Shaping a minibinder against S-adenosylmethionine decarboxylase

The site on this S-adenosylmethionine decarboxylase, from a Paracoccaceae bacterium, mixes exposed hydrophobic side chains with polar and charged ones. A binder must cover the greasy surface while compensating any polar group it strips of water. All structures and binding outcomes here are computational estimates, and none has been measured.

The target sequence, possibly a single domain, is: MHSHILLKATLDASNPLLTNTVFGSSFLIEWIRMNGMNIIGKPVMHKFETQKDCVNKPGGISGIALLCESHVSIHTYPEIQTIYADMFSCKILDKEKNLSFIKRYEPKSMDFDLIFRN

The starting 92-residue binder is: NKVLEEFKKLLEEAEKKGYKAIAGALYYAIGKESKDEEAKKKGLKIFDEFKDIEDAMNISKEEKELAEKILSLAEEVKSDEFIKSVLRLLIN

Each variant mutates the running best, which is initially this starting binder.

The first variant combines L44R and R88T. Binder Leu44 packs against target Pro16 and Phe23, while Arg88 forms a salt bridge with target Glu30. The interface after these mutations is plausibly far less stable. No reliable bound arrangement emerges; placing a charge on hydrophobic surface and removing an ion pair could each be responsible.

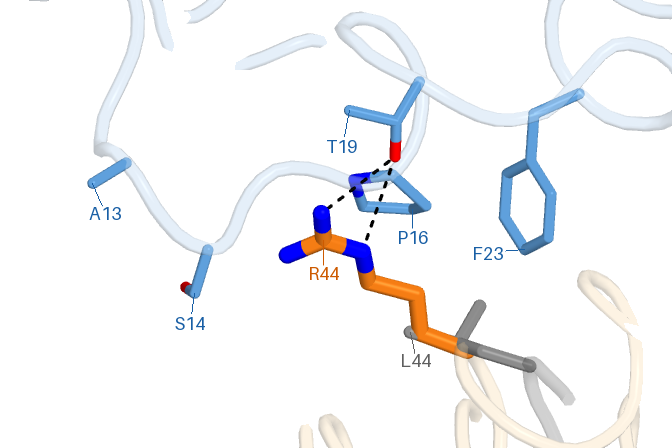
L44R near target Pro16 and Phe23, with the old side chain gray, the new one orange and target residues blue. In every panel, a dashed line is a polar contact in that particular model; the text follows the consensus of the predictions, so the two can differ.

Next come A56K and F82Y. Binder Ala56 grazes target Val22, and Phe82 lies against target Asn15, Pro16, Leu17, Phe23 and Tyr105. The variant is predicted to bind about as strongly as the running best. Lys56 packs on Val22, while Tyr82 keeps the ring's contacts and hydrogen-bonds to Asn15 and the Tyr105 backbone. These bonds may merely repay the cost of dehydration. Neither mutation is kept.

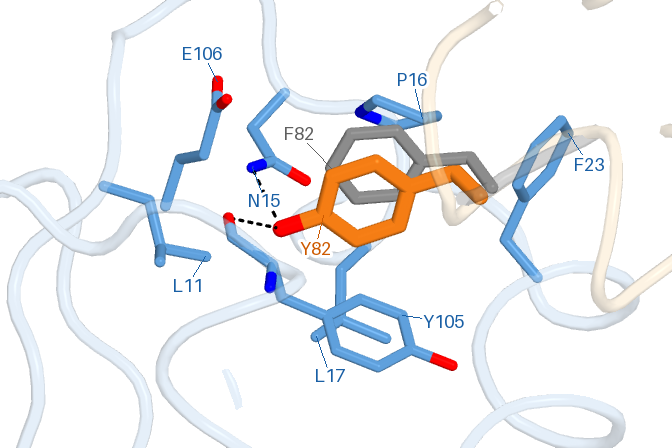
F82Y with target Asn15, Pro16, Leu17, Phe23 and Tyr105.

L89N changes a leucine in binder helix 6 that rests on target Ser26 and Ile29. This variant should bind more tightly than the running best. Asn89 hydrogen-bonds to target Glu30 and Arg33, probably suiting this charged spot because an amide both donates and accepts. The binder backbone also gains bonds from Lys51 to target Thr21 and from Ile53 to target Ser25. L89N is carried forward.

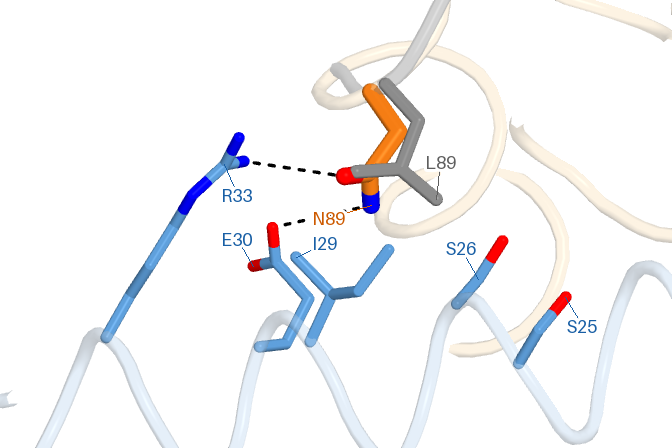
L89N with target Ser26, Ile29, Glu30 and Arg33.

In the D52N and V86I variant, the residues replaced are loop Asp52, which pairs with target Lys42 and touches Met45, and Val86, which packs on target Val22 and Phe23. The resulting interface is plausibly much less stable. Asn52 finds no lasting partner, Ile86 keeps valine's contacts, and both new backbone bonds disappear. Lost charge or added bulk could be the cause.

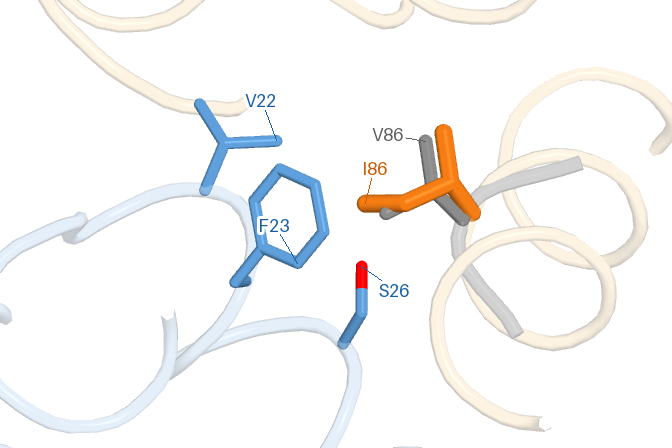
V86I with target Val22, Phe23 and Ser26.

K51N and E54D alter Lys51, whose backbone bonds to target Thr21, and Glu54, which leans on target Lys42. Modelled binding is weaker than for the running best. Asp54 still reaches Lys42, but Asn51 loses contact and binder Ile53 loses its bond to target Ser25, suggesting that this stretch shifts.

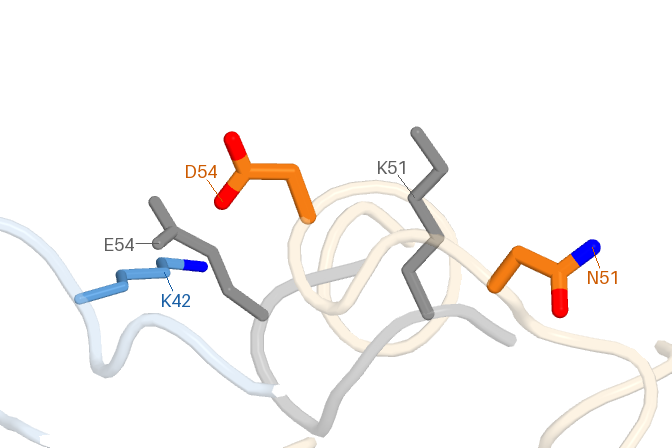
E54D and K51N, with target Lys42.

F47E with D52L replaces the helix 3 ring covering target Val22 and Phe23, along with the aspartate paired with target Lys42. The variant should bind far less tightly than the running best. It has no dependable modelled position on the target, perhaps because it puts charge against grease and grease against charge.

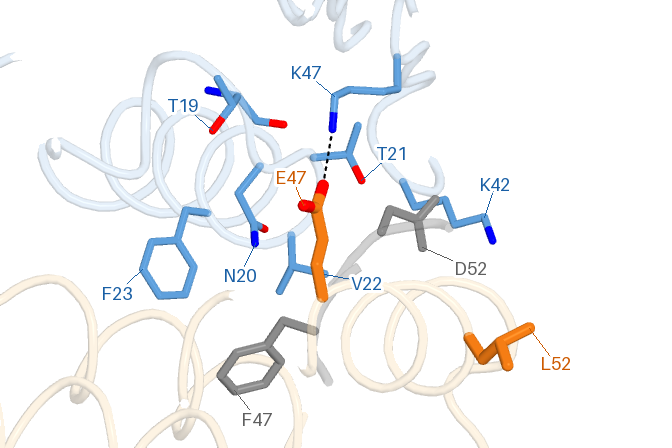
F47E and D52L near target Val22, Phe23 and Lys42.

D48V and E54V exchange Asp48, which hydrogen-bonds to target Asn20 and pairs with target Lys47, and Glu54, beside target Lys42. The interface is plausibly far less stable afterwards. The complex cannot be modelled with confidence. Valine offers neither hydrogen bonds nor charge through its side chain, so it may leave these polar partners unsatisfied.

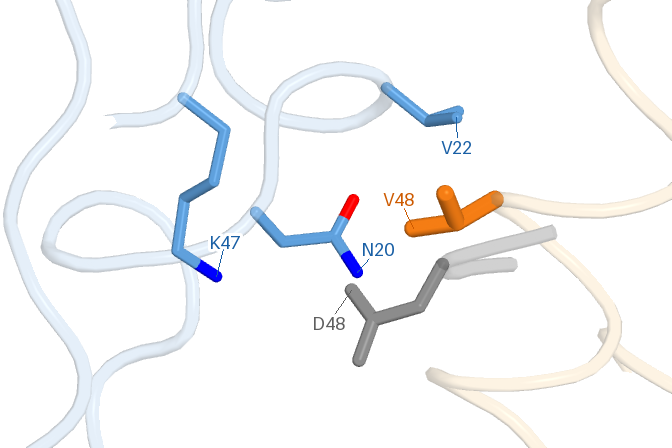
D48V near target Asn20, Val22 and Lys47.

F47Q and F82W change both binder phenylalanines that touch target Phe23. Predicted binding falls far below that of the running best. Gln47 and Trp82 retain most of the old contacts, so these alone explain little. Glutamine may cover hydrophobic surface poorly, or tryptophan may be too bulky.

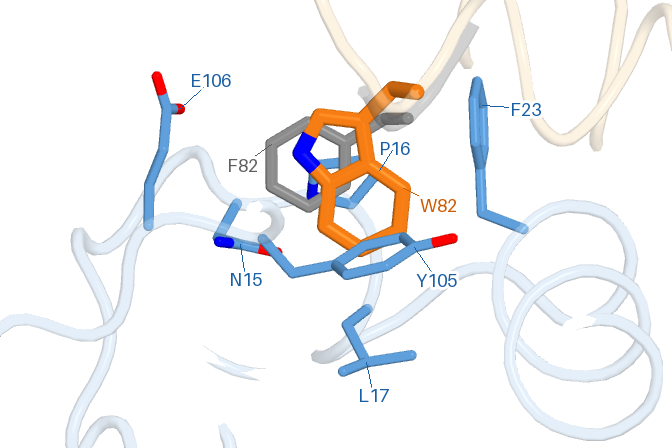
F82W with target Asn15, Pro16, Leu17, Phe23 and Tyr105.

G24A and F82N involve Gly24, in binder helix 2 with no steady target contact, and Phe82, wedged among target Asn15, Pro16, Leu17, Phe23 and Tyr105. The variant should bind much more tightly than the running best. Asn82 hydrogen-bonds to Asn15 while still touching Pro16, Phe23 and Tyr105. Binder Tyr28 now reaches Pro16, and Lys40 bonds to target Ser14. Ala24 remains out of contact but may steady its helix, while the smaller residue 82 may allow closer seating. The credit cannot be divided, and both mutations are carried forward.

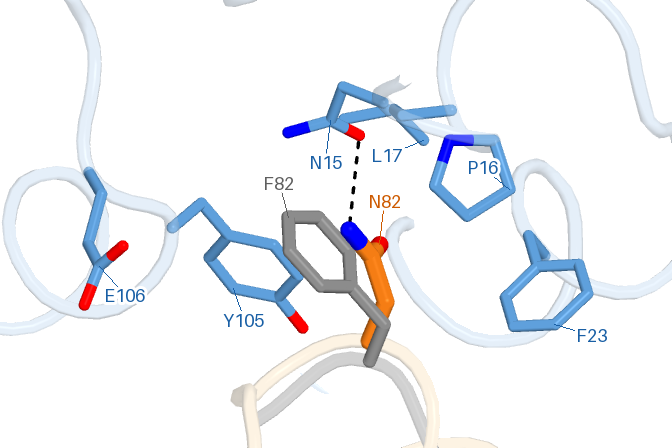
F82N with target Asn15, Pro16, Phe23 and Tyr105.

E54Q neutralizes the helix 4 glutamate lying against target Lys42. The interface is plausibly about as stable as before. Gln54 makes the same contact, suggesting that charge matters little here. The running best keeps Glu54.

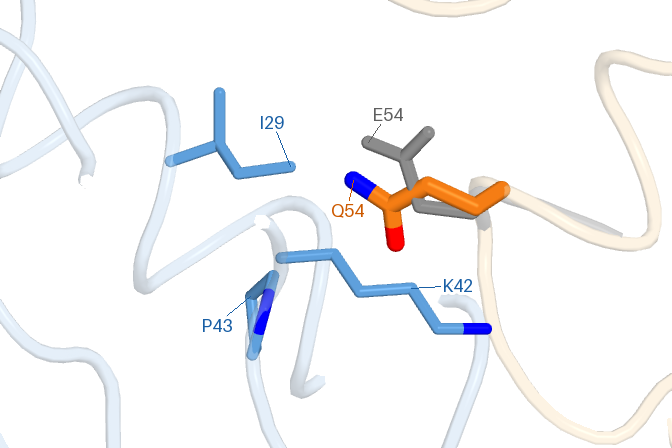
E54Q with target Ile29, Lys42 and Pro43.

S85F and N89T both fall in helix 6, where Ser85 hydrogen-bonds to the backbone of target Ser26, and Asn89 to target Glu30 and Arg33. The variant is computed to bind less strongly than the running best. Phe85 packs on target Glu30, Phe101, Arg104 and Tyr105, while Thr89 bonds to Ser26 and Glu30 but misses Arg33. The backbone bonds of binder Lys51 and Ile53 vanish, so the local gains may displace the binder elsewhere.

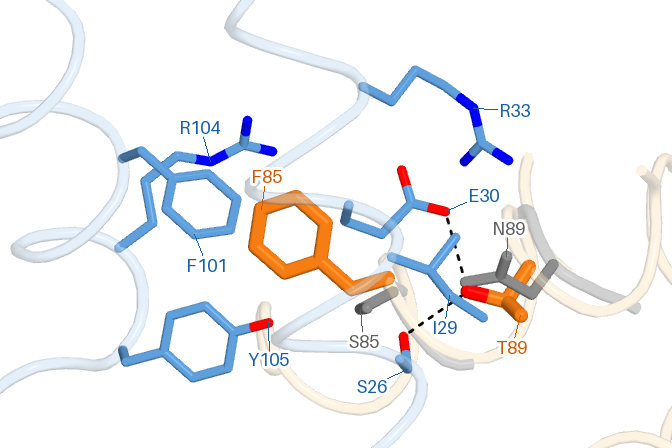
S85F and N89T with target Ser26, Glu30, Arg33, Phe101, Arg104 and Tyr105.

F47I and K51A replace the ring on target Val22 and Phe23 and the loop residue bonded to target Thr21. This variant should bind much less tightly than the running best. Ile47 keeps both partners, but Ala51 loses contact and binder Tyr28 leaves Phe23. Hydrophobicity alone may be insufficient at position 47, although the loop change could equally be responsible.

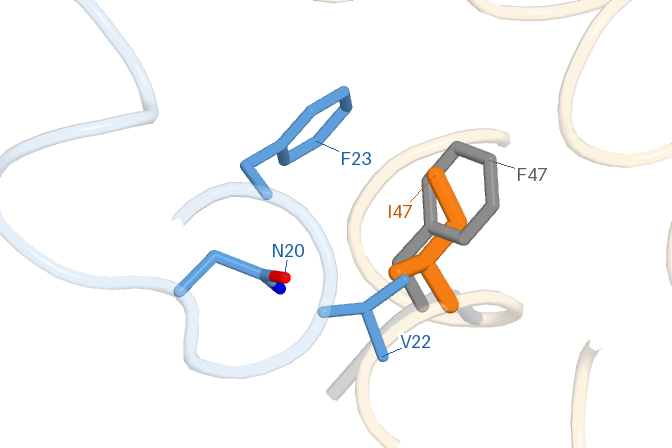
F47I with target Asn20, Val22 and Phe23.

F47Y and S85K alter the same ring and the serine bonded to the backbone of target Ser26. The interface is plausibly much less stable. Tyr47 still covers target Val22 and Phe23, while Lys85 lies on target Glu30, Phe101 and Tyr105 without forming a salt bridge. Binder Asp52 loses target Lys42. Either the added hydroxyl or the long lysine may disturb the fit.

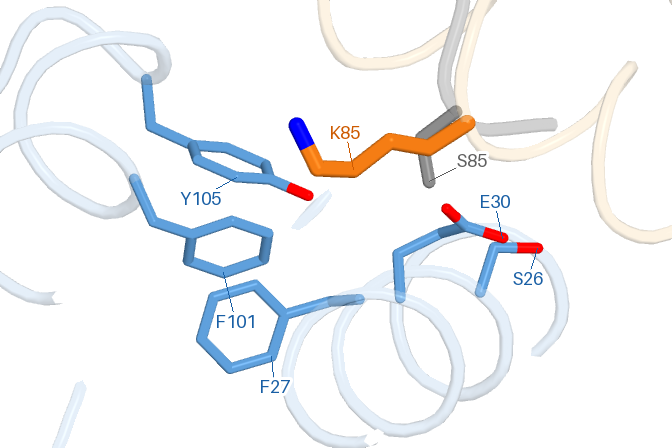
S85K with target Ser26, Glu30, Phe101 and Tyr105.

D48Q and S85Q lengthen two binder residues that hydrogen-bond to the target, at Asn20 and Ser26 respectively. The variant is expected to bind far less strongly than the running best. Gln48 only brushes Asn20 and target Lys47. Gln85 presses on target Glu30, which loses binder Arg88, and binder Asn89 releases target Arg33. Polarity apparently needs the appropriate reach.

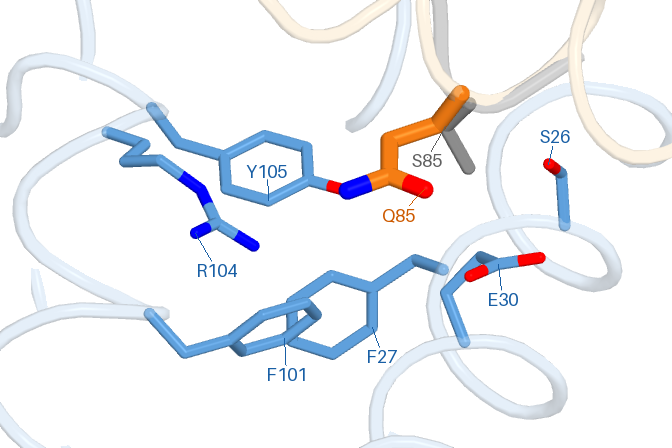
S85Q with target Ser26, Glu30 and Tyr105.

I53S accompanies S85E. Binder Ile53 packs on target Val22, Ser25 and Ser26, and Ser85 bonds to that last residue's backbone. The variant should bind far less tightly than the running best. Ser53 retains only Val22, while Glu85 pairs with target Arg104 but sits close to the like charge of target Glu30. Both lost packing and repulsion may contribute.

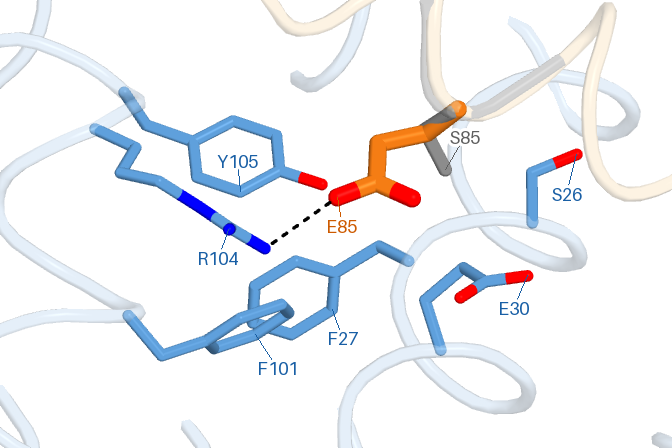
S85E, from the variant with I53S, with target Ser26, Glu30 and Arg104.

S85E alone replaces the serine bonded to target Ser26 while leaving binder Ile53 intact. The interface is plausibly far less stable. Glu85 crowds target Glu30, which loses both binder Arg88 and Asn89. This mutation is thus sufficient for a large predicted loss. Repulsion probably contributes, but every larger residue tried here presses on Glu30 in a poorer variant, suggesting that size matters too.

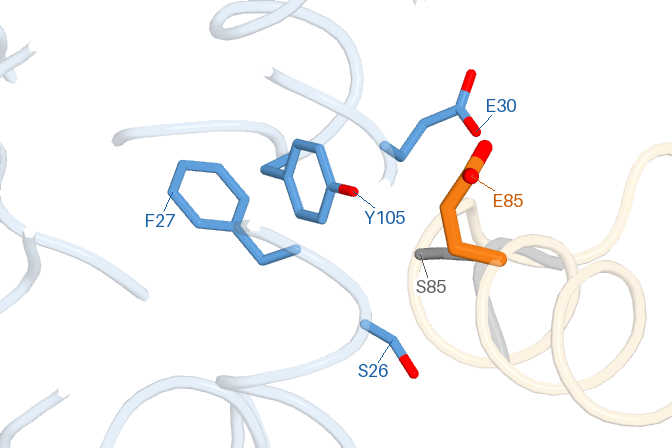
S85E alone, with target Ser26, Phe27, Glu30 and Tyr105.

The best design overall carries G24A, F82N and L89N, and is predicted to bind far better than the starting binder, with a confidently modelled interface. Its sequence is: NKVLEEFKKLLEEAEKKGYKAIAAALYYAIGKESKDEEAKKKGLKIFDEFKDIEDAMNISKEEKELAEKILSLAEEVKSDENIKSVLRNLIN

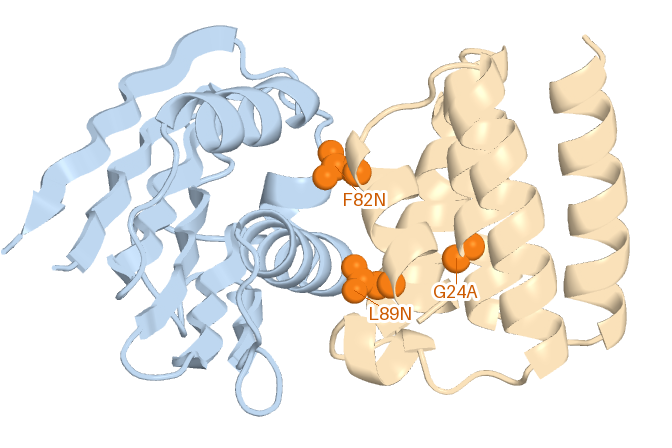
The final complex, with the target pale blue, the binder pale orange and side chains that differ from the start as orange spheres.

The predictions favor a hydrophobic center over target Pro16, Val22 and Phe23, supplied by binder Tyr28, Leu44, Phe47, Ile53, Ile83 and Val86. Around it they favor matched polar groups: binder Asn89 with target Glu30 and Arg33, Arg88 with Glu30, Asp48 with target Asn20, and Asp52 with target Lys42. Asn82 beside target Asn15 is favored together with Ala24, and position 54 accepts glutamate or glutamine.

They argue against enlarging binder Ser85, notably with an acid beside target Glu30. They also caution against placing charge in the hydrophobic center, replacing Phe47, or disturbing the backbone bonds of Lys51 and Ile53, although those lessons rest on paired mutations.